The target is a Yqey-like protein from Alphaproteobacteria.

Target sequence: MIKILEKIEEKYKSSLKEKNQTKIKTYRLIKSAIKDKDISLRSENDKIITDEDIFKILQSLIKQRKESFEMYSKGGRKNLAEIEMEEIKIIKALLPEQFNPDETKTLITQIIKEVKVESIKDMGKVMATLKTKYSGKIDMSLAGQLAKQIINEKN

Starting minibinder sequence: MTRAERLFDRLAETFLREFEEAGGADATADEFREHFIDYAAPMIGGFAERTGDDELADQMFILAKDFNIRMQARIERRRQ

Structure prediction before any mutation:
């Protein structure tokens, strides 16, 4: 049972009762993106969508809205920028609390010591451990950058 | 086509030509995004400021958002 899907459906129904048009639009977008991914996974390898797939979709939608926020802000379109920020807040509320860059760096340093990582070729072990222990709580792109940086500093 | 679509299409065509001439064929999706935003935001925003036509500019910005998303996805698929 995928708990994040239940949470999304619950919040969507609540937004309909509230008649909040920005929330309704945002949840419909999220549901559509999940459906598209689910179809793609089934057609390719008969795979089942996971919570991790959904978290990645949510993070991608946030990234897109941050980019639009930047563009609208640079273009002096505060009304459009505010709508993007509101949507970002709605999507972020569905994610677990995220570790910040400093917390992520601390975790990576600890894992590198525990696994006794000595070179960049062991990067996969670090990333797999992070994914297993902290699923959905870490920006994996940032984690990859920090892990590479830390490993290179030891050499 | 709407007026916003015609104007945005010309902006996008000009950007793509210049981006490709500057070596953009090998760009990542993030590089495309950064360059496009730096180009489009002042161009459309400046147009709105000069003409006072905020509605047209907002329509062009919405087209720009969709274009940026689609182009990044196309670049990612091509690079596999």
């Amino acid at each position: 049972m995928i708990k994040i899907l239940e949470k999304i459906e619950e919040k969507y129904k609540s937004s309909l009762k509230e008649k909040n048009q920005t929330k309704i639009k945002t949840y419909r977008l999220i549901k559509s993106a999940i459906k598209d991914k689910d179809i793609s996974l089934r057609s390719e390898n008969d795979k089942i969508i996971t919570d991790e797939d959904i978290f990645k979709i949510l993070q991608s939608l946030i990234k897109q809205r941050k980019e639009s926020f930047e563009m609208y802000s640079k273009g002096g379109r505060k009304n459009l920028a505010e709508i993007e920020m509101e949507e970002i807040k709605i999507i972020k509320a569905l994610l677990p609390e995220q570790f910040n860059p400093d917390e992520t760096k601390t975790l990576i340093t600890q894992i590198i010591k525990e696994v006794k990582v000595e070179s960049i070729k062991d990067m996969g072990k670090v990333m797999a451990t992070l994914k297993t222990k902290y699923s959905g709580k870490i920006d994996m792109s940032l984690a990859g950058q920090l892990a590479k940086q830390i490993i290179n500093e030891k050499n | 086509m709407t007026r916003a679509e015609r104007l945005f299409d010309r902006l996008a065509e000009t950007f793509l030509r210049e981006f490709e001439e500057a070596g953009g064929a090998d760009a990542t999706a993030d590089e495309f995004r950064e360059h496009f935003i730096d180009y489009a935001a002042p161009m459309i925003g400046g147009f709105a400021e000069r003409t006072g036509d905020d509605e047209l500019a907002d329509q062009m910005f919405i087209l720009a958002k969709d274009f940026n998303i689609r182009m990044q996805a196309r670049i990612e698929r091509r690079r596999q």

All structures and binding outcomes described here came from computation, and none was measured.

## Candidate 1: Gly45 to Ser

Changing Gly45 to Ser in the binder's second helix gave a better predicted binder. The glycine had only grazed the target's Gly75, whereas serine rested against it. A glycine leaves a shallow spot on a helix surface, which a small side chain may fill well. Elsewhere, binder Ile62 gained contact with target Leu80 and binder Ile37 drew away from target Glu67 and Glu70, so the benefit may not have been purely local. This design became the parent sequence.

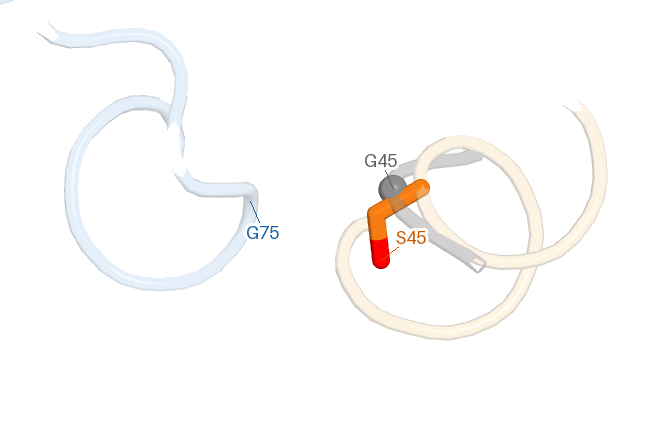
Gly45 to Ser beside target Gly75, with the old residue in gray, the new side chain in orange and the target in blue. Only one of the repeated predictions is pictured each time, with dashes for its possible hydrogen bonds; the description keeps to bonds found in a majority of the models.

## Candidate 2: Glu76 to Asp

Substituting Glu76 with Asp in the binder's third helix left predicted affinity about where it was. Neither residue made lasting contact with the target, so shortening the side chain while keeping its charge presumably gave the interface little to respond to. The parent sequence kept Glu76.

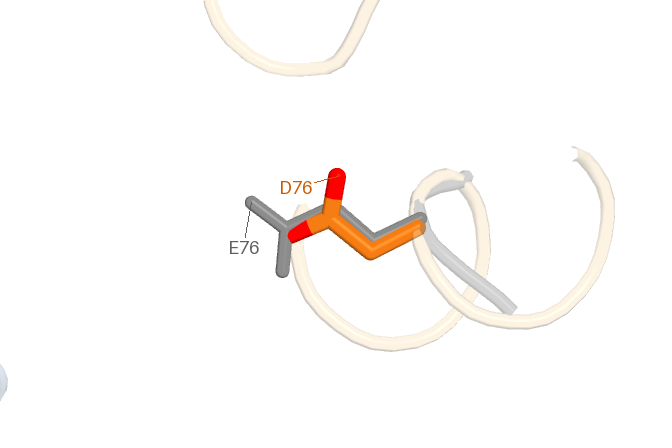
Glu76 to Asp, with no target residue near enough to be drawn.

## Candidate 3: Lys65 to Phe

With Lys65 changed to Phe in the binder's third helix, the modelled interface deteriorated sharply. The lysine had lain against the target's Ser68 and Tyr72 and formed a salt bridge with its Glu84, despite the like charge of target Arg65 nearby. With phenylalanine the binder could not be placed reliably, so there were no new contacts to interpret. A rigid, uncharged ring probably could not replace a flexible chain ending in a positive charge. Lys65 stayed.

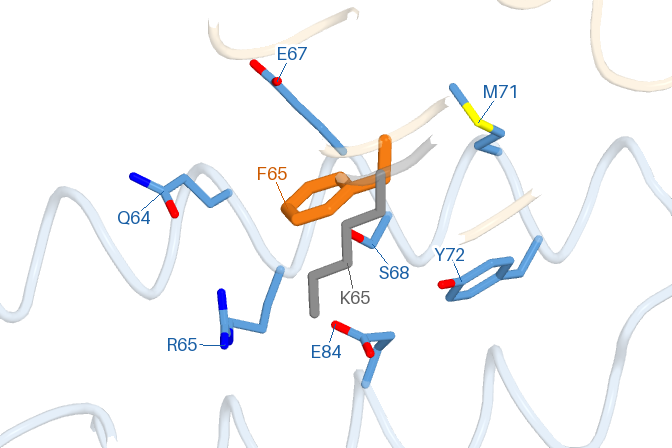
Lys65 to Phe among target residues including Arg65, Ser68, Tyr72 and Glu84.

## Candidate 4: Ile37 to Arg

The predicted effect of Ile37 to Arg, in the binder's second helix, was roughly neutral. Isoleucine had touched the target's Met71. Arginine preserved that contact, lay alongside target Lys74 and added a salt bridge to target Glu70, while binder Gln72 lost its hydrogen bond to target Glu67. The gain and loss may have cancelled, and an exposed salt bridge often yields little because both partners are already well hydrated. The substitution was not carried forward.

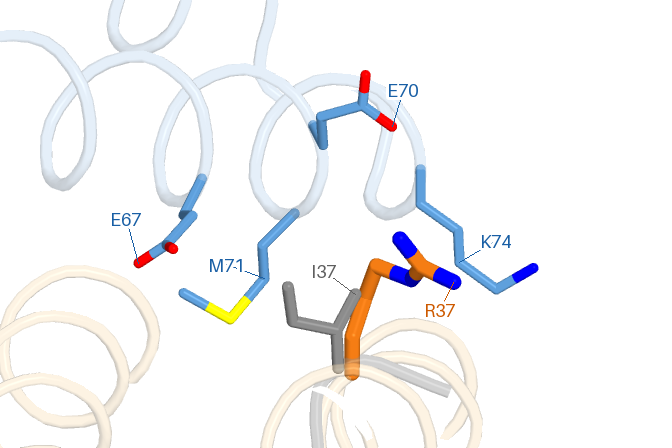
Ile37 to Arg with target Glu67, Glu70, Met71 and Lys74.

## Candidate 5: Phe61 to Leu

Phe61 to Leu, in the binder's third helix, was computed to be strongly unfavorable. Phenylalanine had nestled among the target's Met71, Tyr72, Gly75 and Arg77. Leucine reached the same residues, so the identity of its partners did not explain the drop.

The surroundings did shift. Binder Lys65 lost its salt bridge to target Glu84 and binder Ile62 left target Leu80, while binder Phe36 and Ile37 met target Met71 and Glu70, respectively. This suggested that the broad, flat ring filled the site in a way that also seated its neighbours, and that a smaller aliphatic group could not. The parent sequence retained Phe61.

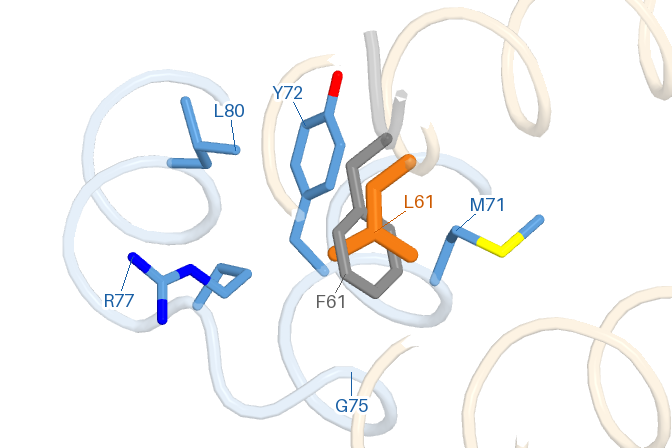
Phe61 to Leu surrounded by target Met71, Tyr72, Gly75, Arg77 and Leu80.

## Candidate 6: Arg33 to Ser

When Arg33 in the binder's second helix became Ser, predicted affinity rose. Arginine had leaned on the target's Glu67 and formed salt bridges with both that residue and Glu70, whereas serine simply hydrogen-bonded to Glu67. Binder Ile37, a turn along the helix, regained its contacts with these glutamates, although binder Asp38 now sat near the like charge of Glu70.

Removing the long side chain plausibly let the helix settle more snugly, and that fit may have been worth more than the ion pairs. This design, carrying Ser33 and Ser45, became the parent sequence.

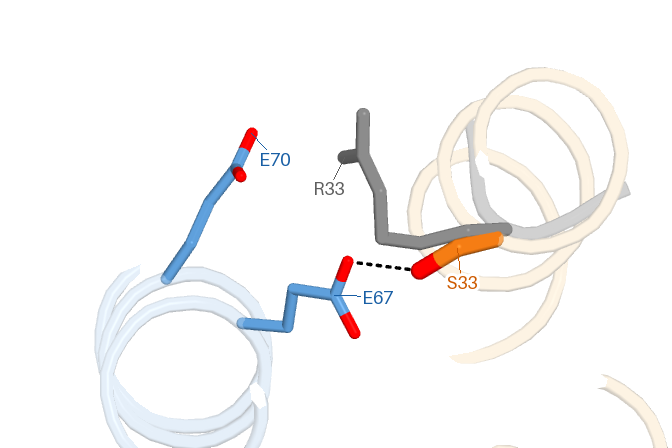
Arg33 to Ser facing target Glu67 and Glu70.

## Candidate 7: Ile62 to Leu

Exchanging Ile62 for Leu in the binder's third helix made neither a better nor a poorer predicted binder. Isoleucine had sat against the target's Leu80, while leucine only brushed that residue and target Tyr72. The exact shape of this hydrophobic contact appeared to matter little, and Ile62 remained.

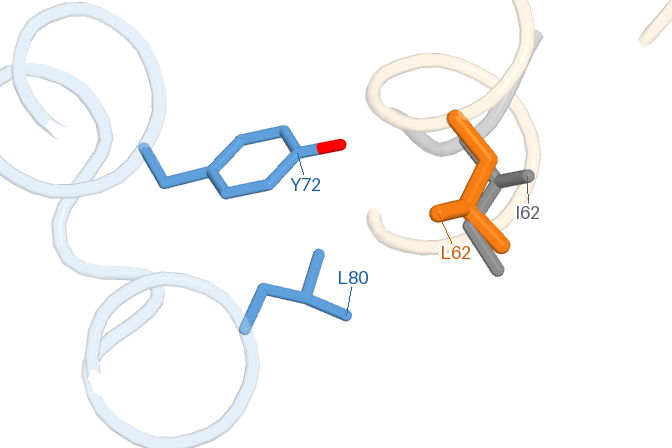
Ile62 to Leu near target Tyr72 and Leu80.

## Candidate 8: Asp38 to Asn

After Asp38 was changed to Asn in the binder's second helix, the modelled interface held steady. Aspartate had formed a salt bridge with the target's Lys74 but lay near its negatively charged Glu70. Asparagine kept a hydrogen bond to Lys74 without the charge conflict. Giving up an attraction together with a repulsion probably came out even. The parent sequence kept Asp38.

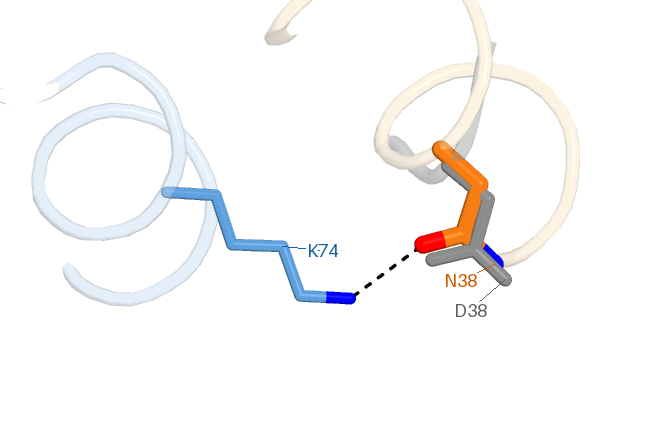
Asp38 to Asn next to target Lys74.

## Candidate 9: Gln72 to Ala

Gln72 to Ala, in the binder's third helix, was computed to be about neutral. Glutamine had hydrogen-bonded to the target's Lys63 and Glu67, and alanine made no persistent contact. Glu67 also lost its hydrogen bond with binder Ser33 but gained one with binder Asn68. The polar bonds in this region therefore seemed dispensable or easily replaced. Alanine was not adopted.

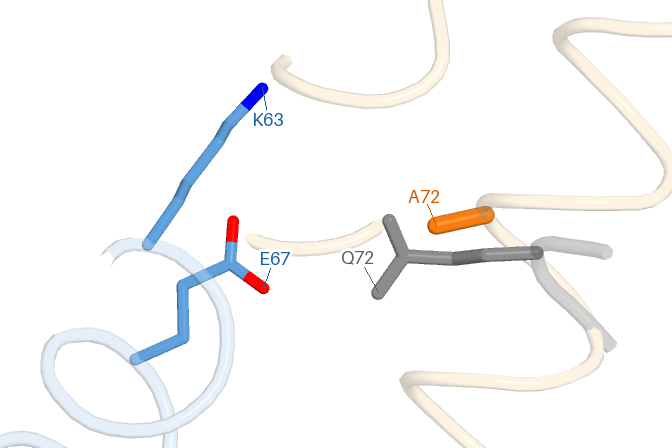
Gln72 to Ala with target Lys63 and Glu67.

## Candidate 10: Asp58 to Phe

Replacing Asp58 with Phe in the binder's third helix produced a much poorer predicted binder. Aspartate had formed a salt bridge with Arg77, in a target loop, and touched target Leu80. Phenylalanine kept only the Leu80 contact. Binder Asp54 also lost its backbone hydrogen bond and close packing with Arg77, and binder Ile62 parted from Leu80.

The ring seemed to disturb the whole grip on this loop, although lost charge and added bulk could not be told apart as causes. Asp58 was retained.

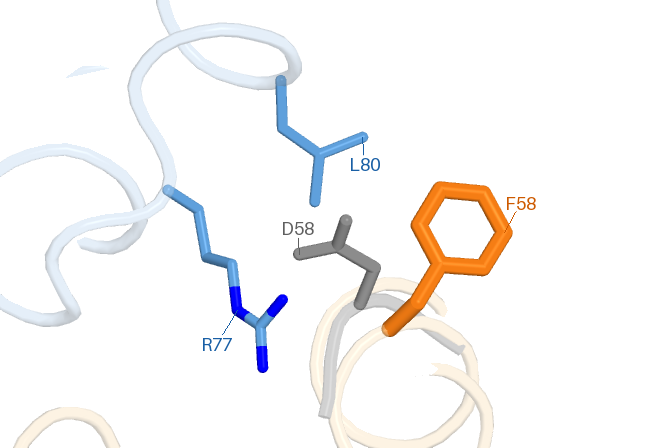
Asp58 to Phe beside target Arg77 and Leu80.

## Candidate 11: Asp30 to Asn

For Asp30 to Asn, in the binder's second helix, the predicted effect was negligible. Aspartate had paired with the target's Lys63 while lying close to the like charge of target Glu67. The neutral amide hydrogen-bonded to Lys63 instead. As at binder position 38, a charge between opposing influences apparently offered little net benefit. The parent sequence was unchanged.

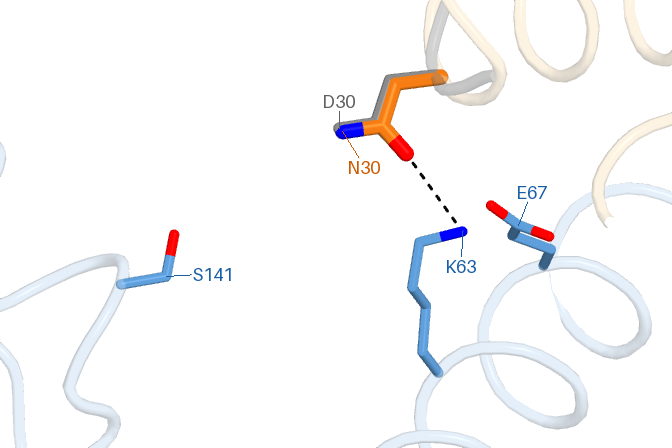
Asp30 to Asn with target Lys63, Glu67 and Ser141.

## Candidate 12: Asp30 to Glu

Changing the binder's Asp30 to Glu barely moved predicted affinity. The longer acid made only glancing contact with target Lys63, losing both the salt bridge and the unfavorable approach to target Glu67. Taken with the asparagine result, this implied that the interface did not depend on the ion pair with Lys63. Asp30 stayed.

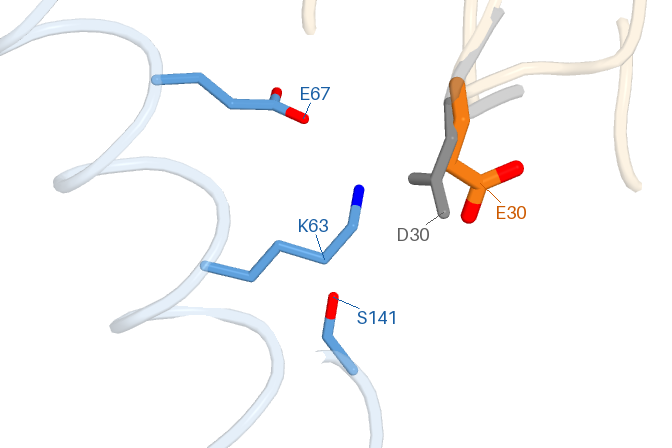
Asp30 to Glu with target Lys63, Glu67 and Ser141.

## Candidate 13: Phe61 to Val

With the binder's Phe61 changed to Val, predicted affinity fell steeply. Valine still reached the target's Tyr72 and Arg77 but no longer its Met71 or Gly75. Binder Phe36 and Ala40 came against Met71 instead, while binder Ile62 lost target Leu80 and binder Lys65 lay less closely against target Glu84.

As with leucine, a smaller hydrophobic side chain was accompanied by rearranged packing, which supported the idea that the site needed the ring's size and shape. Phe61 was kept.

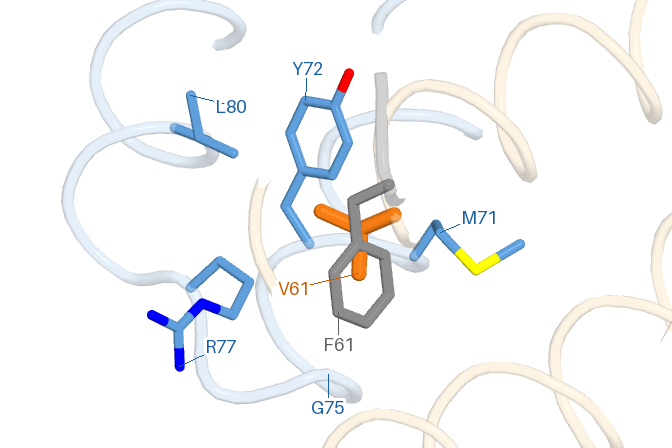
Phe61 to Val surrounded by target Met71, Tyr72, Gly75, Arg77 and Leu80.

## Candidate 14: Asp54 to Asn

Substituting Asp54 with Asn in the binder's third helix left the modelled interface about as good as before. Aspartate had engaged the target's Arg77 through a backbone hydrogen bond, close packing and a salt bridge. Asparagine preserved the backbone bond and packing, and swapped the salt bridge for a hydrogen bond. Geometry seemed to count for more than charge here, perhaps because binder Asp58 still supplied an acid for Arg77. The substitution was not kept.

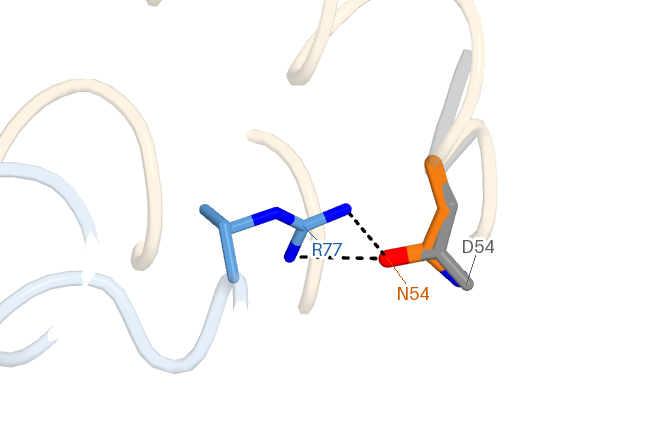
Asp54 to Asn against target Arg77.

## Candidate 15: Lys65 to Tyr

The predicted effect of changing the binder's Lys65 to Tyr was strongly negative. Lysine had run along the target's Ser68, Tyr72 and Glu84, forming a salt bridge with the last. As with phenylalanine, no dependable arrangement of the complex emerged. Adding a hydroxyl to the ring did not help, which suggested a need for lysine's charge, its slender flexibility, or both. The parent sequence kept Lys65.

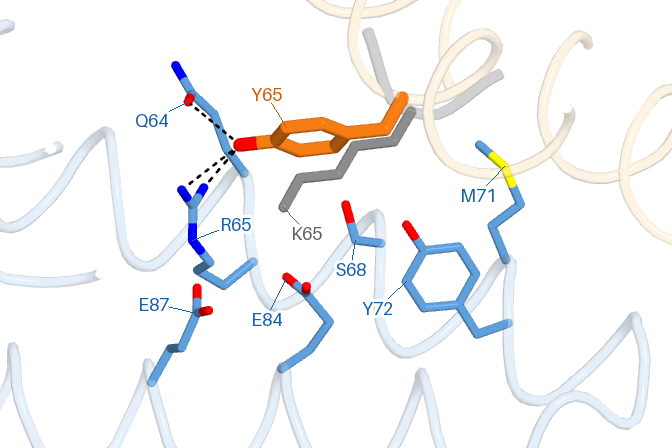
Lys65 to Tyr among target residues including Arg65, Ser68, Tyr72 and Glu84.

## Candidate 16: Gln72 to Asp

Changing the binder's Gln72 to Asp gave a comparable predicted binder. The hydrogen bonds to target Lys63 and Glu67 disappeared, and the new carboxylate sat near the like charge of Glu67. Binder Asn68 again picked up a hydrogen bond to Glu67, which may have compensated, while binder Asp54 loosened its packing against target Arg77. Like alanine, aspartate pointed to a tolerant position. Gln72 remained.

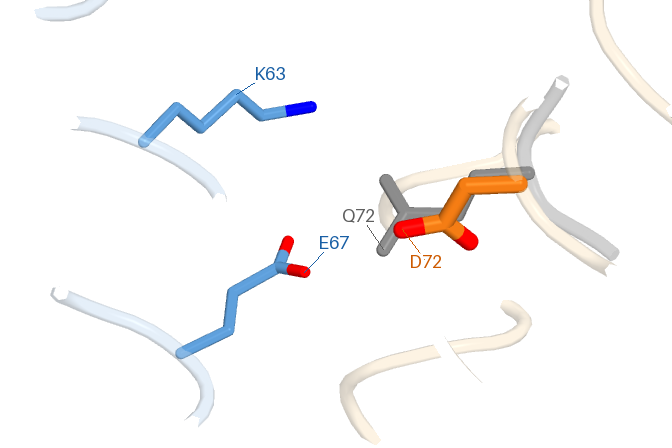
Gln72 to Asp with target Lys63 and Glu67.

## What the target wants from a binder

The best design was candidate 6, which combined Gly45 to Ser with Arg33 to Ser. It was a far better predicted binder than the starting design, and its interface was modelled with confidence.

Final sequence: MTRAERLFDRLAETFLREFEEAGGADATADEFSEHFIDYAAPMISGFAERTGDDELADQMFILAKDFNIRMQARIERRRQ

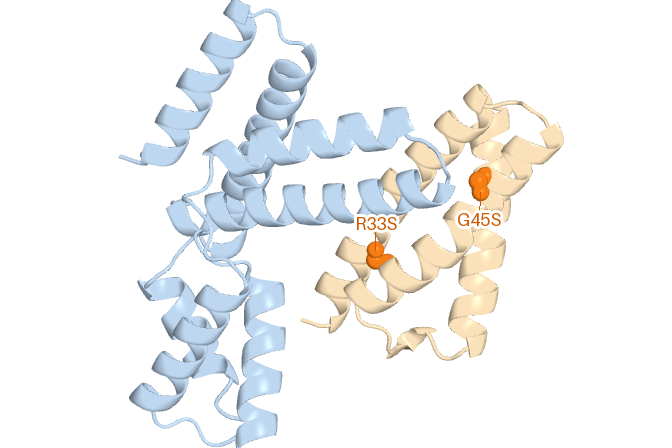
The final complex, with the target in pale blue, the binder in pale orange and the side chains that differ from the start as orange spheres.

The predictions placed the most sensitive positions on the binder's third helix. They favored an aromatic ring at 61, set among target Met71, Tyr72, Gly75 and Arg77; a flexible, positive lysine at 65, reaching past target Tyr72 to Glu84; and a compact acid at 58, paired with target Arg77. On the second helix they favored small polar side chains, with serine at 45 against target Gly75 and serine at 33 hydrogen-bonded to target Glu67.

Binder positions 30, 37, 38, 54, 62, 72 and 76 tolerated the substitutions tried, without predicted gain. The changes to avoid were smaller aliphatic residues at 61 and aromatic rings at 58 or 65. Salt bridges from the second helix brought no evident advantage, and the predictions appeared to favor a close fit there over additional charge pairs.